# Side-chain changes in a minibinder against a HIT domain-containing protein

A tryptophan near the N terminus of the target, a HIT domain-containing protein from Neoptera, met side chains from both the second and third helices of a 64-residue minibinder.

Target sequence: MAWRFALLKASKDPNKIIYSDEMMSVIVDPYAKSEKHFLVVAKKDISSISSAKKEDLEILKAMDAKGREIAKAKGEGKQFKFGYHAEPSMERLHLHVISDDFNSPALKNLKHWNSFNTSFFIDSEKAIKDLEKEGKVILPSKDEINEYLKTKLKCHKCEFVPKNMPKLKTHLLTHL

Starting binder sequence: QRELTPEEEESEEYQKKREETAEEDDLREQRAFLWILYQIAMQNGYTDEEFERLIGSLIRRLFS

Predicted complex (target, then binder):
Amino acid sequence: MAWRFALLKASKDPNKIIYSDEMMSVIVDPYAKSEKHFLVVAKKDISSISSAKKEDLEILKAMDAKGREIAKAKGEGKQFKFGYHAEPSMERLHLHVISDDFNSPALKNLKHWNSFNTSFFIDSEKAIKDLEKEGKVILPSKDEINEYLKTKLKCHKCEFVPKNMPKLKTHLLTHL
Amino acid sequence: QRELTPEEEESEEYQKKREETAEEDDLREQRAFLWILYQIAMQNGYTDEEFERLIGSLIRRLFS
């Protein structure tokens, strides 16, 4: 199959790698869910945070440190979340570095919101602590993951309970 | 594109459309991520054939 040509043609604006070293690359997420959204992508073939082993601790620490450095350098003073999805859709370990405004047209549904705003989002420092102390990252069960992704909408910064995504997105503008 | 009225924003038709476009965006995001992995592989000296062997299951899933 000519997947190379289809992939290249569909790539209208190649995402720029804004940092690269022997362990990782940093990119801008092409479908950012906030005003600033970076991905720190491991170069080692680690499929997800659930596959991380104690020997990967140095890589996780380096990814965390780089993500925080990028947030400071390119985040325009915004506040950021740093973490992994408990059940990612893409099979290469990547750390989300995302501003907490969630002001983006690509943020569209309940699953998008809950993937960053429930315990489906595994804080980077927690993942590091788990790996140090337990030899593995402690993840929610499959049943817990399903419940987190169906969590009723609620603002992450105040007590507002929107009835739908459009109401949530309009409300979030008040926190900018 | 035009602003939606409050009634349109809350309608079942627009809610369904929002879900459909979100699913389409997620697929495009996965394809863009694959492109990024491809660029990383090329920077590290992989041939196209080596890259395809490494992640061929993802390629088959995203491109039929």
């Amino acid at each position: 199959m000519a997947w190379r040509f289809a992939l290249l043609k569909a790539s209208k604006d190649p995402n720029k790698i804004i940092y690269s070293d022997e362990m990782m690359s940093v990119i801008v997420d092409p479908y950012a869910k906030s005003e600033k959204h970076f991905l720190v992508v491991a170069k080692k073939d680690i499929s997800s945070i659930s596959s991380a082993k104690k020997e990967d601790l140095e890589i996780l620490k380096a990814m965390d440190a780089k993500g925080r450095e990028i947030a400071k350098a390119k985040g325009e003073g915004k506040q950021f979340k740093f973490g992994y999805h408990a059940e990612p859709s893409m099979e290469r370990l990547h750390l989300h570095v995302i501003s907490d405004d969630f002001n983006s047209p690509a943020l569209k549904n309940l699953k998008h919101w809950n993937s960053f705003n429930t315990s489906f989002f595994i804080d980077s420092e927690k993942a590091i602590k788990d790996l140090e102390k337990e030899g593995k990252v402690i993840l929610p069960s499959k049943d817990e993951i399903n419940e987190y992704l169906k969590t009723k909408l609620k603002c992450h910064k105040c007590e507002f309970v929107p009835k739908n995504m459009p109401k949530l997105k309009t409300h979030l503008l008040t926190h900018l | 594109q035009r602003e939606l009225t409050p009634e349109e924003e809350e309608s079942e038709e627009y809610q369904k459309k929002r879900e459909e476009t979100a699913e389409e965006d997620d697929l495009r995001e996965q394809r863009a991520f694959l492109w990024i992995l491809y660029q990383i592989a090329m920077q590290n000296g992989y041939t196209d054939e080596e890259f395809e062997r490494l992640i061929g299951s993802l390629i088959r899933r995203l491109f039929s």

All structures and outcomes here were predicted by a model, and remain plausible but untested. Each design was made from and compared with the baseline, the best design up to that point.

## N to D at position 44

Binder N44, in helix 2, only grazed target K43. With aspartate there, the design ranked about level with the baseline and was not kept. D44 formed a salt bridge with K43, but binder contacts with target N109 and P166 disappeared, possibly offsetting the gain.

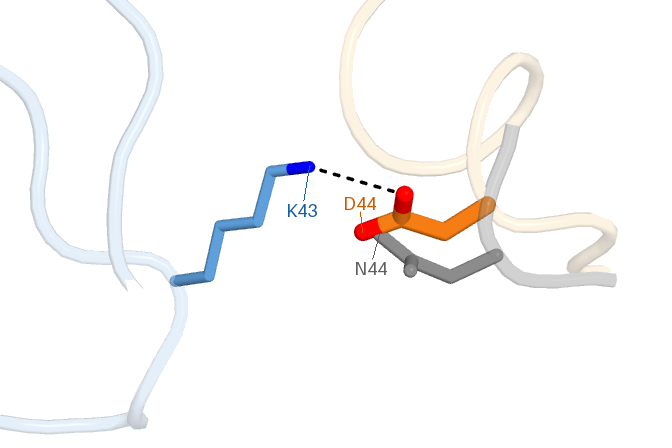
N to D at position 44, with the old side chain gray, the new one orange and target K43 blue. These views use one predicted model apiece and draw its polar contacts as dashes; only those that persist from model to model count as bonds in the text.

## I to K at position 40

Binder I40, in helix 2, rested against target S25 and K43. The lysine design ranked far lower. The model could not place it reliably, though a positive charge beside K43 is a plausible cause.

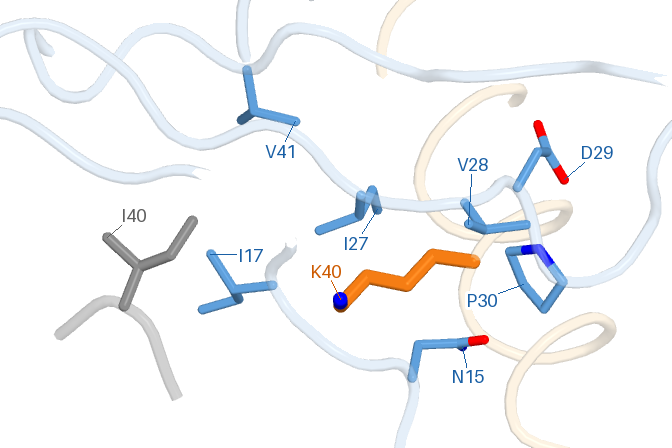
I to K at position 40, overlaid on the baseline pose near target I17, I27, D29 and V41.

## E to L at position 19

Earlier in helix 2, binder E19 hydrogen-bonded to target N109. Leucine made binding less likely, by the model, and left the pose uncertain. It cannot form that bond, but the D44 design had lost the same bond without penalty, so the contacts did not fully explain the drop.

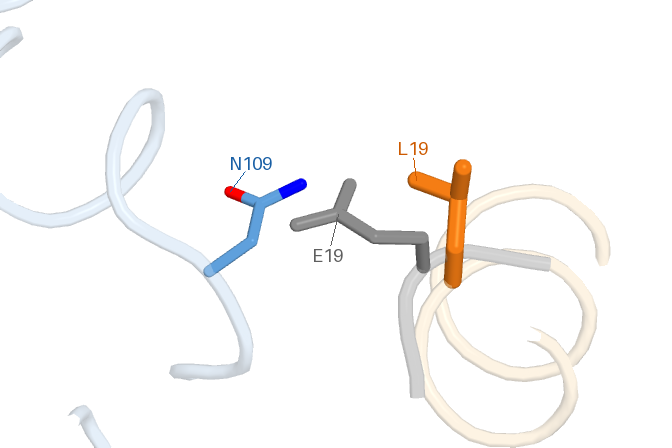
E to L at position 19, overlaid on the baseline pose beside target N109.

## A to E at position 22, F to Y at position 33, D to E at position 48

Binder A22 touched target K108, and binder D48 paired with target R4. Binder F33 sat in a pocket of target L39, V41, M90, R92 and H94. Together the changes ranked lower, with no dependable structure. A tyrosine hydroxyl may suit that largely nonpolar pocket poorly, but its effect was not isolated.

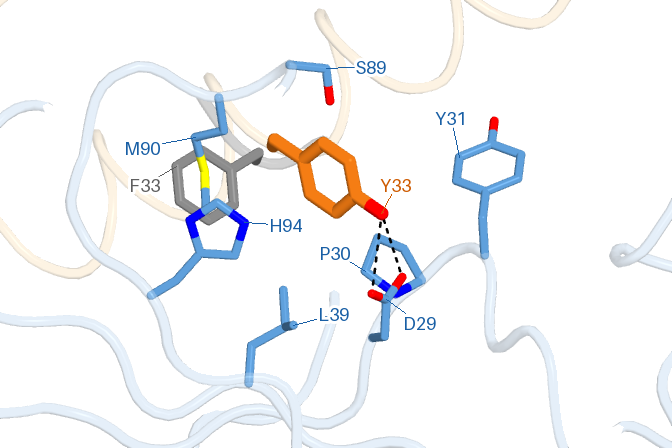
F to Y at position 33 among target residues including Y31, L39, M90 and H94.

## E to I at position 29, F to I at position 33, L to Q at position 37

Binder E29 lay against target Y31 and formed a salt bridge with target K33, despite the like charge of target D29 nearby. Binder F33 occupied the pocket, and binder L37 leaned on target R92. This design also fell below the baseline, and its placement was unresolved. Either the missing charge or poorer packing could have been responsible.

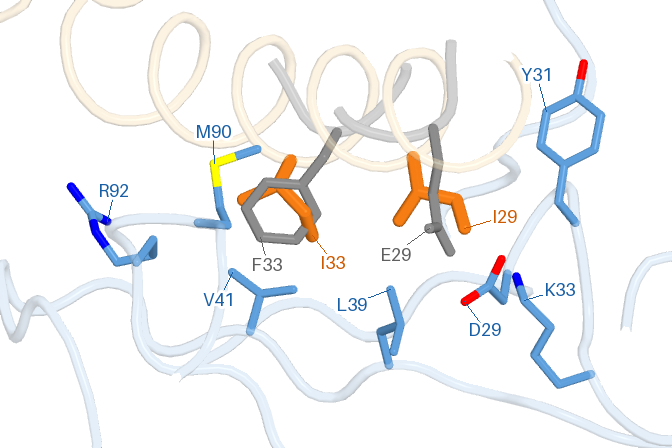
F to I at position 33 and E to I at position 29, with target Y31, K33, L39 and M90.

## G to A at position 56

Binder G56, in helix 3, had no consistent contact with the target. Adding a methyl group sent the design far down the ranking, without a trustworthy pose. Interface contacts did not explain this; the binder's own fold may need glycine's small size or backbone freedom here.

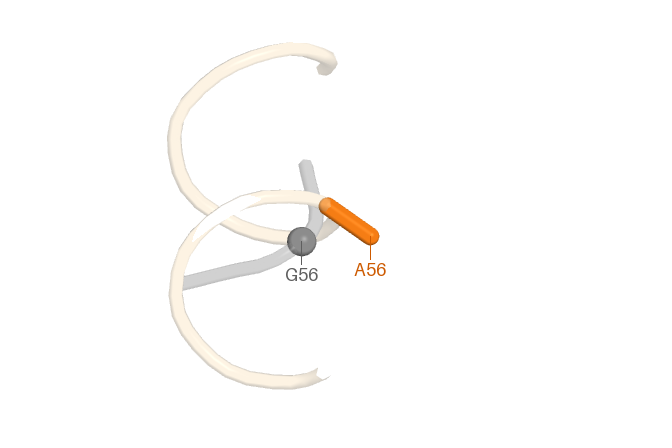
G to A at position 56, with no target residue near enough to draw.

## R to M at position 61

From helix 3, binder R61 made a salt bridge with target E91. The model rated the methionine design far less likely to bind and settled on no clear arrangement. An uncharged, nonpolar side chain was probably a poor partner for this acidic loop residue.

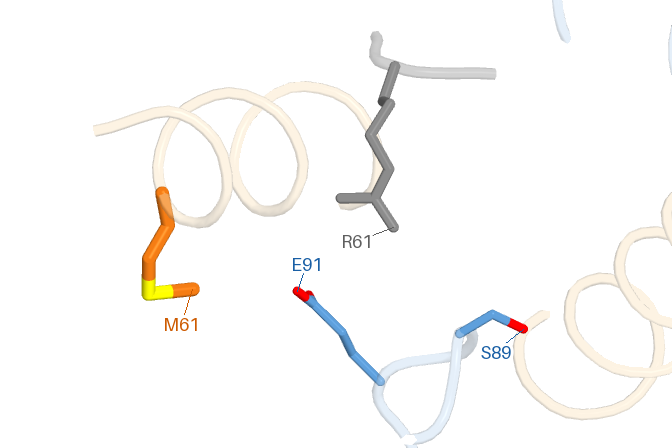
R to M at position 61, overlaid on the baseline pose with target S89 and E91.

## F to L at position 33

Binder F33, in the pocket around target L39, M90 and H94, was now changed alone. Leucine ranked lower and gave no reliable complex. Since the tyrosine and isoleucine designs had also dropped, the pocket may prefer a flat, wholly nonpolar ring.

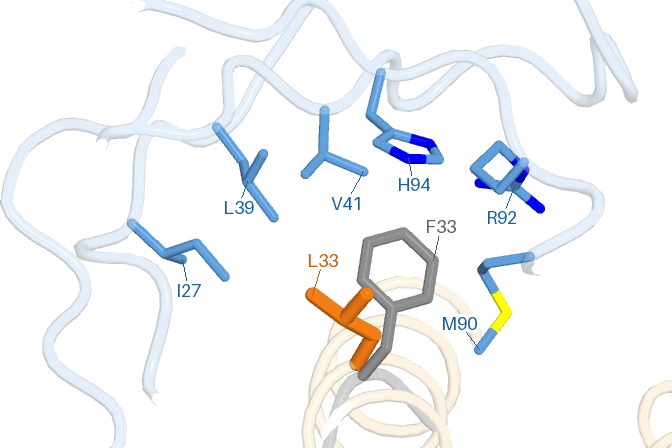
F to L at position 33, with target L39, V41, M90, R92 and H94.

## D to Y at position 26

Binder D26, in helix 2, hydrogen-bonded to target H112. A large fall in rank followed the change to tyrosine. Its contacts could not be assigned, but the bulky ring may have crowded a spot suited to a short carboxylate.

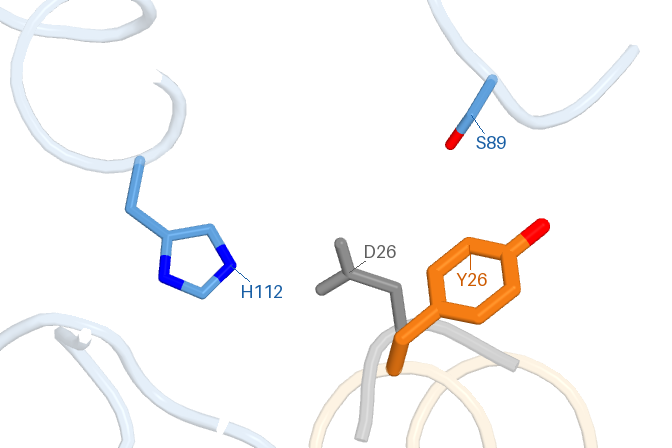
D to Y at position 26, overlaid on the baseline pose near target S89 and H112.

## I to F at position 55

Binder I55, in helix 3, made no lasting contact with the target. Phenylalanine ranked higher, and this design became the baseline. F55 reached target E91, while binder I40, L54 and L58 gained contacts with target V41, D45 and M90, respectively. Binder F33 lost target R92, and binder R61 lost its salt bridge to E91. The benefit may have come from how the helices settled against the target as much as from the ring itself.

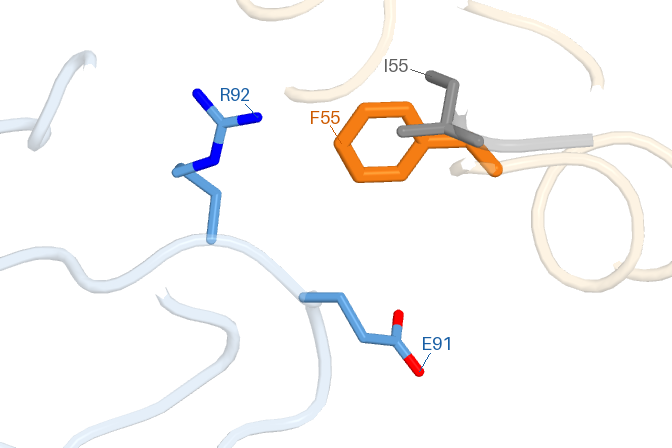
I to F at position 55 beside target E91 and R92.

## T to W at position 21, I to D at position 40, F to Q at position 55

In the new baseline, binder T21 touched target K108, binder I40 met target S25, V41 and K43, and binder F55 lay on target E91. The combination ranked lower. W21 found no stable partner, and Q55 only brushed target R92. D40 touched target I17, hydrogen-bonded to target S20 and S25, and paired with K43. Those polar bonds may not have repaid the cost of stripping water from a carboxylate, although any of the changes could have contributed.

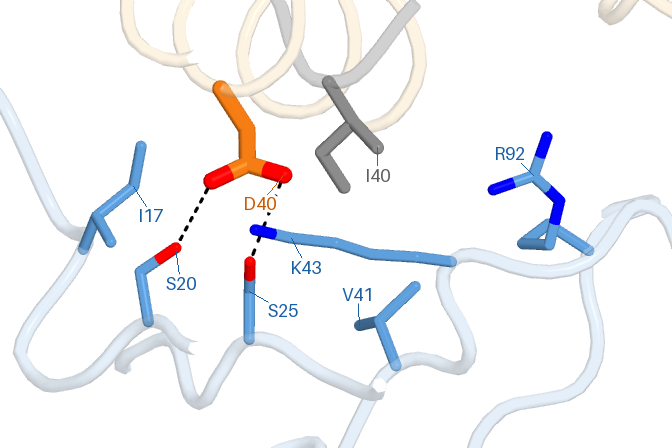
I to D at position 40, with target I17, S20, S25 and K43.

## N to D at position 44, alongside F55

Binder N44 still made only glancing contact with target K43. This time aspartate made binding more likely, by the model, and it was carried forward with F55. The salt bridge to K43 formed again, and binder A32, I36 and F55 gained contacts with target Y31, P30 and R92, respectively. The same charge pair had brought no net gain earlier, so its value seemed to depend on the surrounding interface.

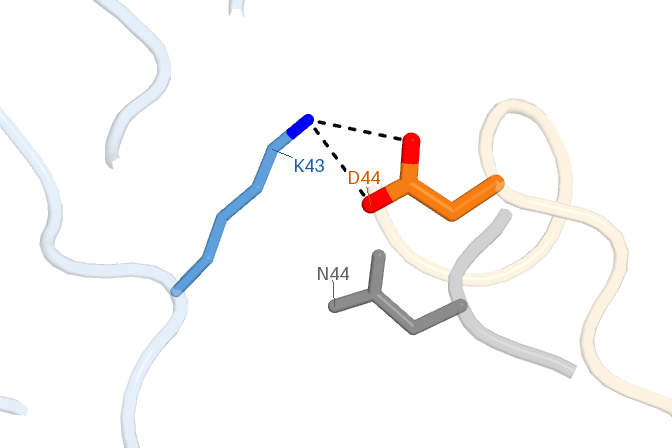
N to D at position 44 next to target K43.

## F to N at position 55

Binder F55 now rested on target R92. Asparagine left the rank essentially unchanged, and the baseline kept phenylalanine. N55 scarcely reached R92, but binder F33 regained that residue and binder I40 regained target K43. These contacts may have compensated, suggesting that the ring was dispensable in this background.

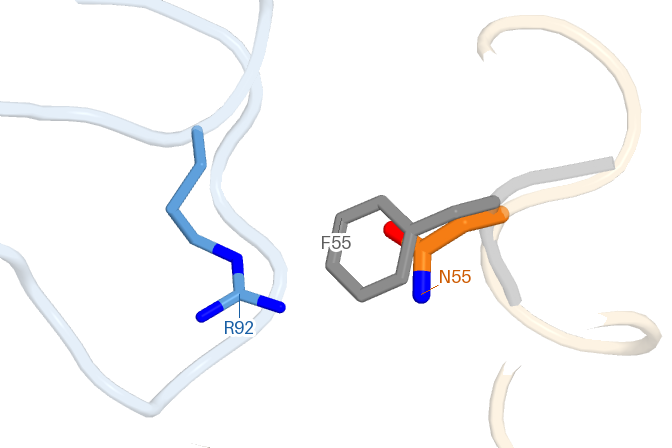
F to N at position 55 beside target R92.

## D to F at position 25, A to E at position 32, L to D at position 37

Along helix 2, binder D25 formed a salt bridge with target K108, while binder A32 and L37 touched target Y31 and R92, respectively. The design ranked far below the baseline and could not be positioned with confidence. Removing a charge pair while putting acids at two packing positions probably disrupted this face, though the effects could not be separated.

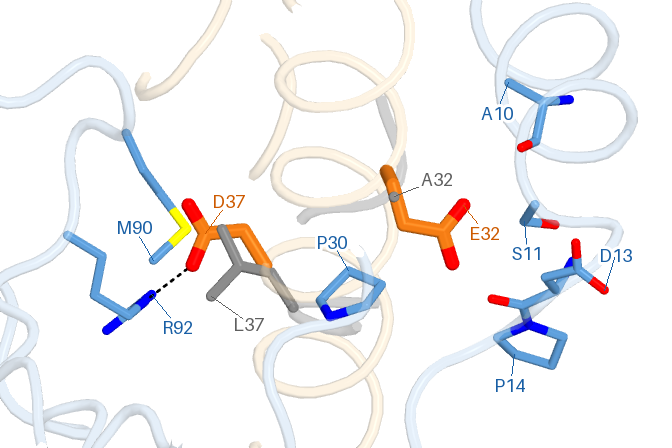
A to E at position 32 and L to D at position 37, with target D13, P30, M90 and R92.

## W to S at position 35, I to N at position 40, R to N at position 61

Binder W35 covered target L7, L8 and S11, hydrogen-bonding to the last. Binder I40 touched target I17, S25 and V41, and binder R61 was again paired with target E91. By the model, this design was less likely to bind. Hydrogen bonds formed from S35 to the target backbone at L7 and S11, from N40 to target S20 and S25, and from N61 to E91. However, the pose shifted, parting binder F33 from target H94 and binder L37 from target R92. The new bonds apparently did not make up for the lost packing and charge pairing.

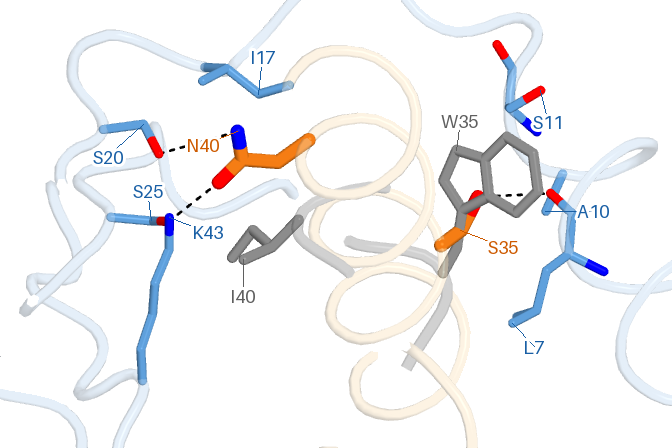
W to S at position 35 and I to N at position 40, with target L7, S11, S20 and S25.

## W to G at position 35, I to A at position 36, Q to L at position 43

Binder W35 lay across target L7, L8 and S11, binder I36 met target I27 and P30, and binder Q43 skimmed target I17 and S20. The design ranked higher and became the baseline. The new residues hardly touched the target, but their neighbours gained contacts: binder A32 with target P30, binder Y38 with target L8, and binder Q39 through a hydrogen bond to target S11. Less bulk may have let helix 2 seat better, though no single change could be credited.

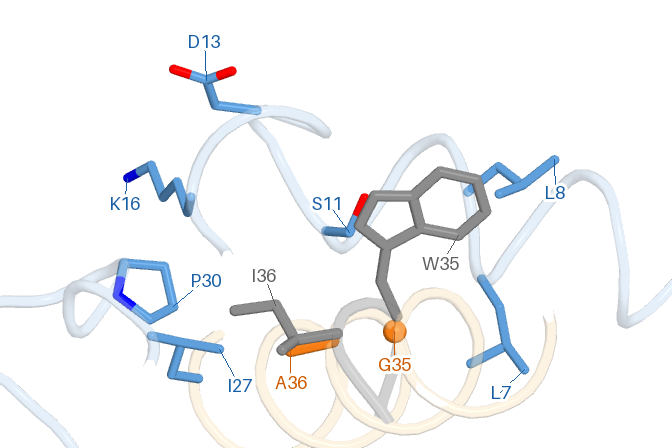
W to G at position 35 and I to A at position 36, with target L7, S11, I27 and P30.

## The resulting design and the target's preferences

That design was the best overall and ranked far higher than the start. It carried G35, A36, L43, D44 and F55.

Final binder sequence: QRELTPEEEESEEYQKKREETAEEDDLREQRAFLGALYQIAMLDGYTDEEFERLFGSLIRRLFS

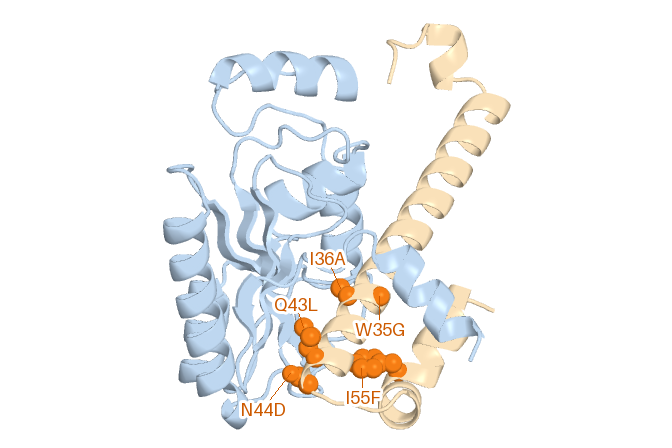
The final complex, with the target pale blue, the binder pale orange and side chains that differ from the start as orange spheres.

The predictions favored a nonpolar centre on binder helix 2: phenylalanine at 33 against target L39, M90 and H94, isoleucine at 40 against target I17 and S25, and leucine at 37 along target R92. Binder Y38, F51, I59 and F63 covered the target's W3 and L7 patch, although they were never varied. Small residues at binder positions 35 and 36 were favored as a set with L43, and position 55 accepted phenylalanine or asparagine once D44 was present.

Around that centre, the model favored complementary charges, with binder acids at 25, 29, 44 and 48 facing target K108, K33, K43 and R4, respectively, and binder R61 facing target E91. Single changes also argued for keeping binder E19, D26 and G56. The predictions weighed against replacing binder F33, putting a charged or polar residue at 40, and giving up central packing for extra hydrogen bonds.